Researcher: The target is an HNH endonuclease from Bifidobacterium, possibly just one domain. Its site spans helices, strands and loops, and is rich in arginine and lysine.

Target sequence: MNAIEAERLRRRIDAKTDKQAGGHWIWTAHADSSGHPVISIGNKPRQARRVAYELAHGTVPAGMVVTAICGVPACVNPGHLEAVTRSQADTRRKASSLSTTGVRGVTWRKDRNCYLVAIRINGRRHRKSGFHTIEEAARYIQTMRNQ

Starting 94-residue minibinder: GNISAEEAYETVKRVAKKQDPEIIAELLKAEKNRFIFRIPYPDMPEEALANIIIVFIEKDKQWEYKLLFDDGTYTPSYEDTFENAVYEAVHDAA

Computed backbone of the complex, before any changes:
Amino acid sequence: MNAIEAERLRRRIDAKTDKQAGGHWIWTAHADSSGHPVISIGNKPRQARRVAYELAHGTVPAGMVVTAICGVPACVNPGHLEAVTRSQADTRRKASSLSTTGVRGVTWRKDRNCYLVAIRINGRRHRKSGFHTIEEAARYIQTMRNQ
Amino acid sequence: GNISAEEAYETVKRVAKKQDPEIIAELLKAEKNRFIFRIPYPDMPEEALANIIIVFIEKDKQWEYKLLFDDGTYTPSYEDTFENAVYEAVHDAA
């Protein structure tokens, strides 16, 4: 990847993150069915954490994955990421599901000045933005659970 | 939810340019309440960032949007207006 492509990817990642207290860079764009941040490159989904990590720290071996050590699932800050084996990632995935708003599945979106709901309910991802308060977002989640 | 092809095209162009002035968004298909568009960069015209489909869901009175990747992977998302669905789809793809 050349320097022009790298700079464009950095700008794209910056445009899709909300930098918050604690140094977290909260992903506000697309996530896969497992809730992992995704960035589109050449019409293919790429793991945004891996892209962000490699831009900052260099290439990660094919057998390894990049995970957030801060416990914030949507965080893509390279300083909060590490390269680990798939076995290590699976073990760590069960440890925590933190949210910076204090409500699981609800995150602040600086670019739209609103809250985003992104959460799995009954095996399905539910994703919708445009909520003006945490309470409003929480009520939407409850509505989806009652279906 | 009735949006003409011309209105959809103008909305996609305006929203894409607002997010990144280097983007030239293309409306690939326009049917009643169903639109497909593509987000290329002009200096890399062979590289599509994503193809996007936006559909009005009459039952819920919401616009569903999703990225259409080459491998068929997608997770649909929802917005209450066409403009917001376009905003989010471009935000995801760009």
């Amino acid at each position: 990847m050349n320097a022009i492509e790298a700079e464009r990817l950095r700008r794209r990642i910056d445009a899709k993150t909300d930098k918050q207290a604690g140094g977290h860079w909260i992903w506000t764009a697309h996530a896969d069915s497992s809730g992992h941040p995704v960035i589109s490159i050449g019409n293919k989904p790429r793991q945004a954490r891996r892209v962000a990590y490699e831009l900052a720290h260099g290439t990660v071996p094919a057998g390894m994955v990049v995970t957030a050590i801060c416990g914030v699932p949507a965080c893509v800050n390279p300083g909060h990421l590490e390269a680990v084996t798939r076995s290590q990632a699976d073990t760590r995935r069960k440890a925590s599901s933190l949210s910076t708003t204090g409500v699981r599945g609800v995150t602040w979106r600086k670019d739209r000045n609103c809250y985003l709901v992104a959460i799995r309910i009954n095996g399905r991802r539910h994703r919708k933005s445009g909520f003006h308060t945490i309470e409003e977002a929480a009520r939407y989640i409850q509505t989806m659970r009652n279906q | 939810g009735n949006i003409s092809a011309e209105e959809a095209y103008e909305t996609v162009k305006r929203v894409a340019k607002k997010q990144d002035p280097e983007i030239i968004a293309e409306l690939l298909k326009a049917e009643k309440n169903r639109f497909i568009f593509r987000i290329p960069y002009p200096d890399m015209p062979e590289e599509a960032l994503a193809n996007i489909i936006i559909v009005f869901i009459e039952k819920d009175k919401q616009w569903e949007y999703k990225l259409l990747f080459d491998d068929g992977t997608y997770t649909p998302s929802y917005e209450d207006t066409f403009e917001n669905a376009v905003y989010e789809a471009v935000h995801d793809a760009a």

Modeller: All structures and binding effects here are model predictions, not experimental findings.

Researcher: Round one edits the binder with T75Q. This loop threonine hydrogen-bonds to the backbone of target S33 and rests against target R125.

Modeller: The model finds binding much less likely and cannot place the binder reliably. Longer glutamine may fail to reproduce threonine's short-range bond in this setting.

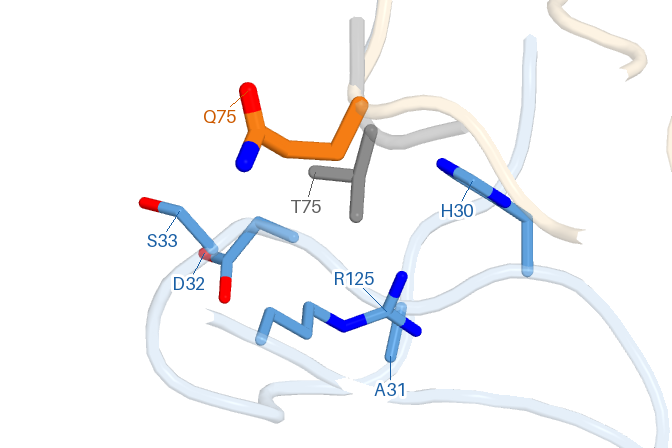
T75Q near target S33 and R125, with the old side chain gray, the new one orange and target residues blue. The close-ups each come from a single predicted structure, whose polar contacts are dashed; a bond that most other predictions lack is treated as absent in the text.

Researcher: What about M44I, at a loop methionine with no lasting target contact?

Modeller: Predicted binding becomes far less likely, with no dependable pose. Contacts don't explain this; methionine may help shape the binder's loop.

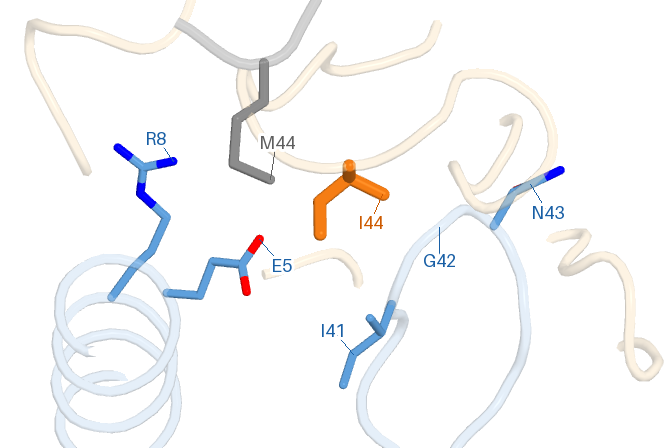
M44I overlaid on the earlier pose, near target R8 and I41.

Researcher: Next come E47T and F69W, both in loops. Binder E47 has no stable contact, while F69 nestles against target H30, S40, K44 and P45.

Modeller: By the model, this pair is much less likely to bind, and its placement is uncertain. Tryptophan could overfill phenylalanine's space, but either edit may be responsible.

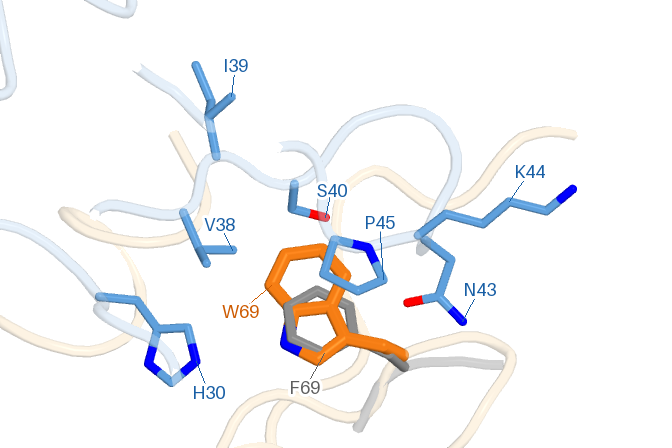
F69W overlaid on the earlier pose, near target H30, S40, K44 and P45.

Researcher: And L49M with H91K? The strand leucine touches target R12, and its backbone bonds to target S40. The helical histidine contacts target K16, T28 and A29.

Modeller: The predicted chance of binding falls sharply, and no clear pose emerges. Lysine might lose histidine's hydrogen bonds to target T28 and repel target K16, though methionine's share is unknown.

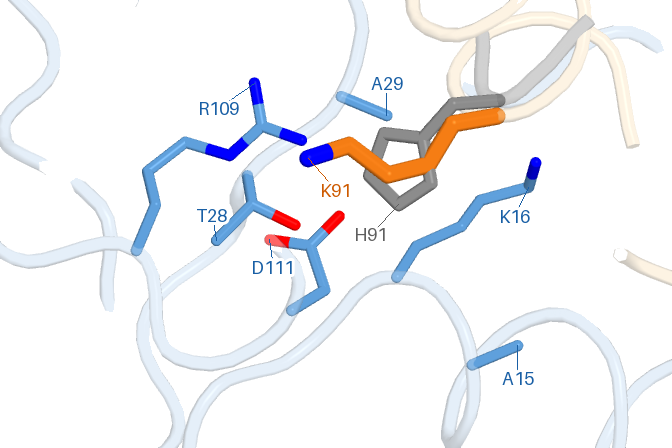
H91K overlaid on the earlier pose, near target K16, T28 and A29.

Researcher: Round five is A93N, where a helical alanine's backbone bonds to target R12.

Modeller: It is far less likely to bind in the model, which settles on no arrangement. Asparagine may crowd this spot or weaken the helix end.

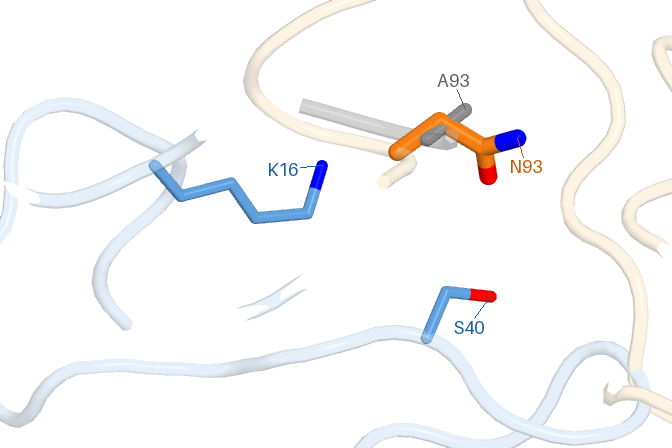
A93N overlaid on the earlier pose, near target K16 and S40.

Researcher: How about D70S with N84E? The loop aspartate grips target N43 through backbone and side chain; the helical asparagine only grazes target R112.

Modeller: Binding is predicted to be much less likely, with no trustworthy pose. Serine might loosen that grip, but the edits aren't separated.

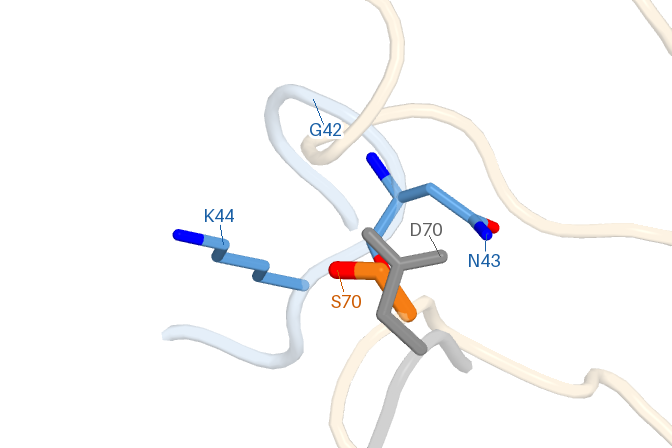
D70S overlaid on the earlier pose, near target N43 and K44.

Researcher: Now L49I with K66G, both in strands. The leucine contacts target R12 and S40; the lysine has no regular target partner.

Modeller: This design is more likely to bind, by the model, and becomes the running best. Binder I49 keeps the bond to target S40 and adds a backbone bond to target N43, while G66 stays uninvolved. Elsewhere, binder Q62 gains a hydrogen bond to target K128. Isoleucine's branching may steady the strand, though neither edit alone earns the credit.

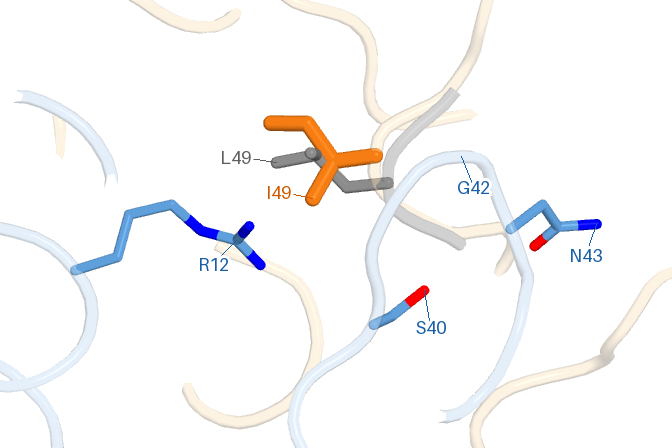
L49I near target R12, S40 and N43.

Researcher: On that design, what do N84Q and A93M do? Binder N84 now leans on target R112, and A93's backbone bonds to target R12.

Modeller: They leave it far less likely to bind, with no convincing pose in the model. Both replacements of binder A93 are larger, suggesting limited room, although glutamine could contribute.

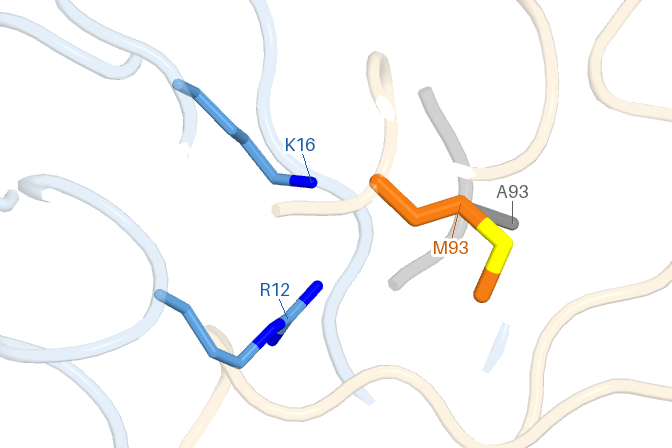
A93M overlaid on the earlier pose, near target R12 and K16.

Researcher: Round nine is A50G. This strand alanine just brushes target S40 and N43.

Modeller: The model rates binding much less likely. Glycine retains those faint contacts, but the binder shifts, losing I49's backbone bond to target N43 and H91's bond to the backbone of target T28. Added flexibility probably unsettles the strand.

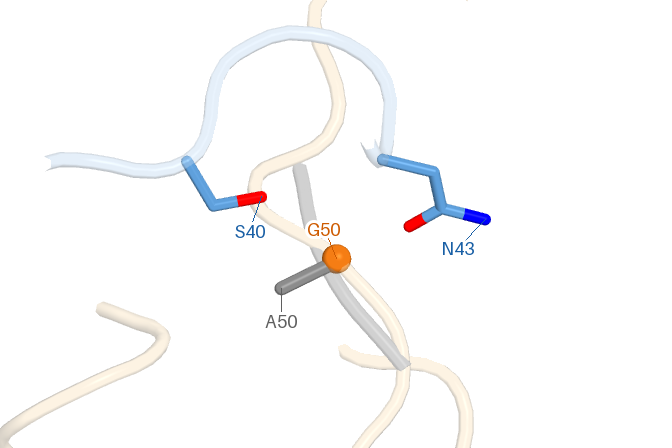
A50G near target S40 and N43.

Researcher: Then N51H with D80G? The strand asparagine touches and bonds to target N43; the loop aspartate forms a salt bridge with target K128.

Modeller: Here the modelled likelihood of binding drops steeply, leaving the pose unresolved. Glycine cannot form that bridge and histidine may crowd target N43; either could matter.

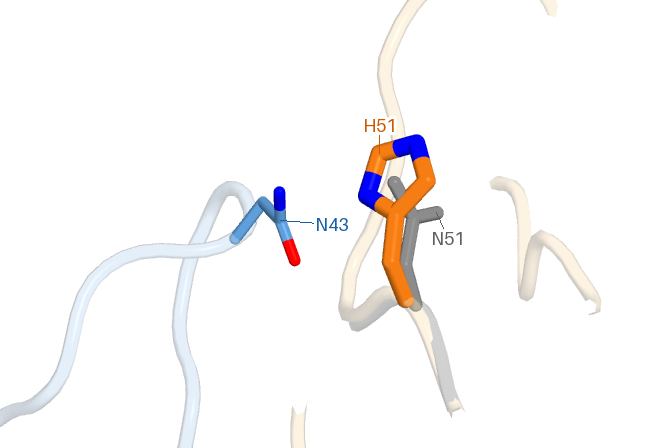
N51H overlaid on the earlier pose, near target N43.

Researcher: What happens with Y87R? This helical tyrosine hydrogen-bonds to target D111 and lies against target R112.

Modeller: The prediction makes binding more likely, so this is the new running best. Arginine holds no steady target contact. Binder T75 gains contact with target D32, while binder N84 loses target R112. These changes don't readily explain the improvement.

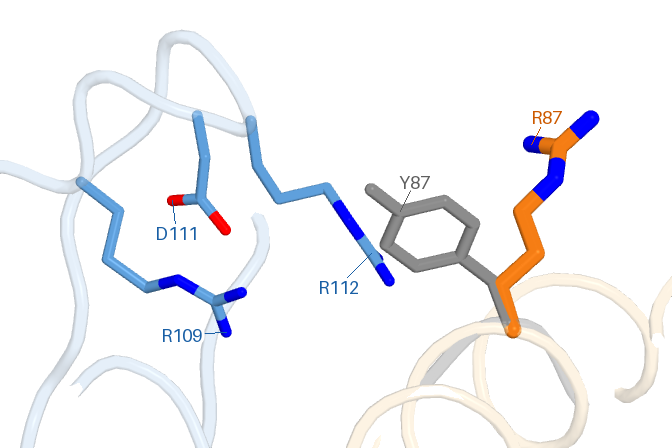
Y87R near target R109, D111 and R112.

Researcher: Next, I49L with S77W, both in strands. The isoleucine's backbone bonds to target S40 and N43; the serine touches and bonds to target R127.

Modeller: Together they are much less likely to bind, by the model, and yield no reliable pose. Leucine was accommodated in the starting design, so tryptophan's bulk is the stronger suspect, though unproven.

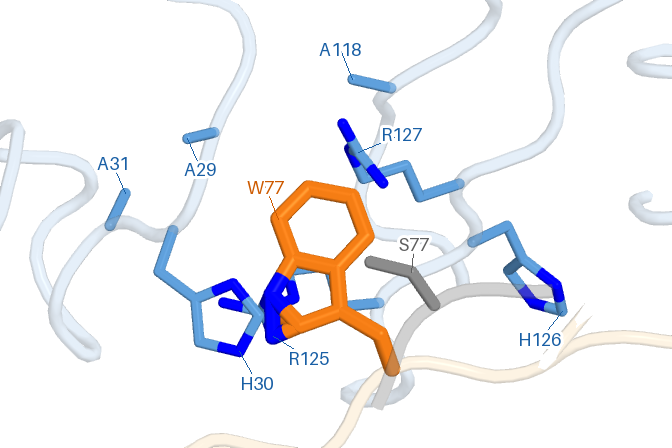
S77W near target H30, R125 and R127.

Researcher: Round thirteen combines T75Q and N84D. Binder T75 now sits against target D32 and S33, and N84 has no persistent contact.

Modeller: The result is more likely to bind, according to the model, and takes over as the running best. Glutamine keeps both contacts, and aspartate forms a salt bridge with target R112. That pairing plausibly helps, but isn't isolated. T75Q fared badly in round one, so its effect seems to depend on the surrounding sequence.

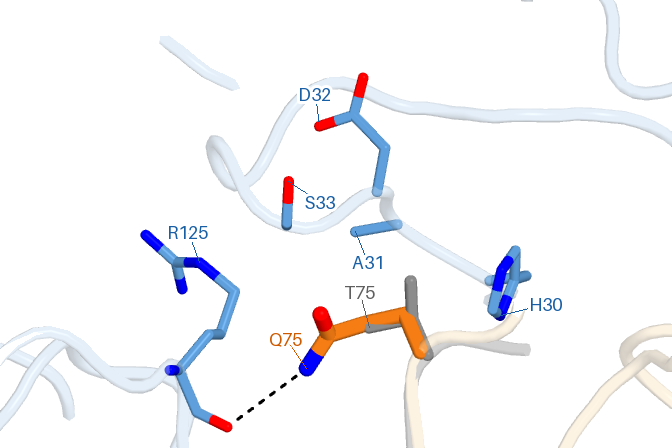
T75Q near target D32 and S33.

Researcher: And M44L with S77D? The loop methionine still lacks a steady contact; the strand serine rests on target R127.

Modeller: A far lower chance of binding is predicted, without a credible pose. Aspartate might seem suited to arginine, but this pair cannot reveal its individual effect.

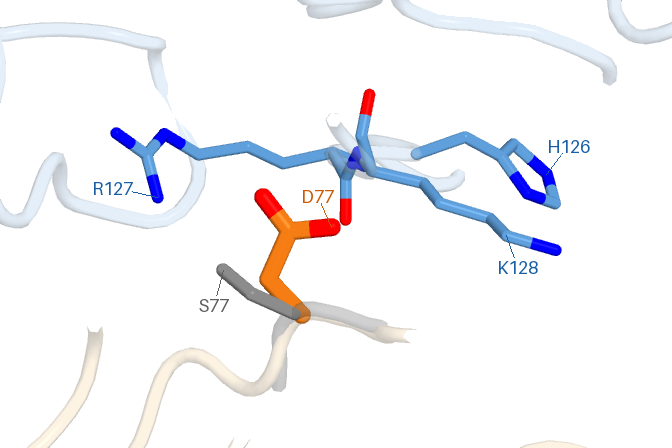
S77D overlaid on the earlier pose, near target R127 and K128.

Researcher: What about M44L alone, replacing that same noncontacting methionine?

Modeller: It too is much less likely to bind, and the model cannot position it with confidence. This edit could therefore account for the previous round. Isoleucine and leucine both do poorly, perhaps because the loop needs methionine's unbranched shape.

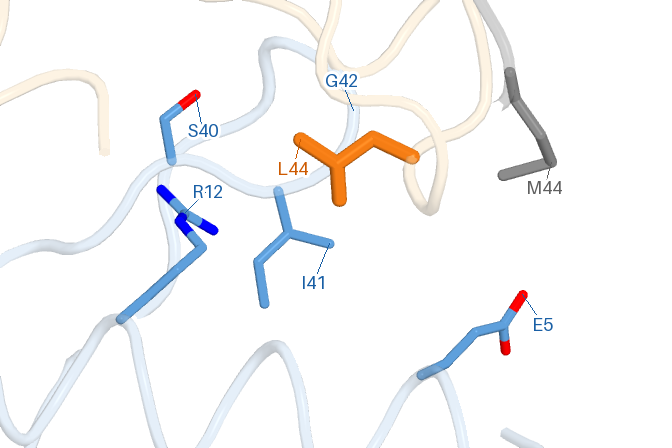
M44L overlaid on the earlier pose, near target R12 and I41.

Researcher: Which design is best overall?

Modeller: Round thirteen's, carrying L49I, K66G, T75Q, N84D and Y87R. The model considers it far more likely to bind than the start and is confident of its interface.

Final sequence: GNISAEEAYETVKRVAKKQDPEIIAELLKAEKNRFIFRIPYPDMPEEAIANIIIVFIEKDKQWEYGLLFDDGTYQPSYEDTFEDAVREAVHDAA

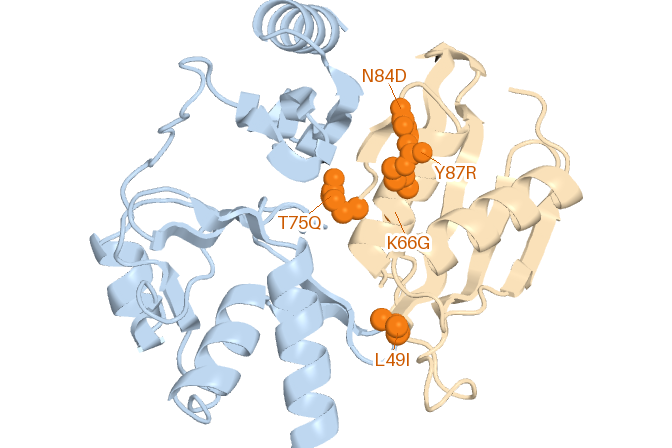
The final complex, with the target pale blue, the binder pale orange and changed side chains as orange spheres.

Researcher: So what does this target want?

Modeller: The predictions favor a hydrogen-bond network around target N43, supplied by binder A48, I49, N51, L68 and D70, with F69's aromatic ring alongside. Binder Y78 pairs its backbone with target R127, and H91 holds target K16, T28 and A29.

They also favor acidic side chains facing the target's positive ones: binder D43 with target R8, D70 with target K44, D80 with target K128, and E79, D84 and E88 with target R112.

On the binder, they favor keeping methionine at 44 and alanine at 50 and 93, despite their sparse contacts. Extra bulk at 69 or 77, lysine at 91, and removing the aspartates at 70 or 80 look worth avoiding, though that evidence comes only from paired edits.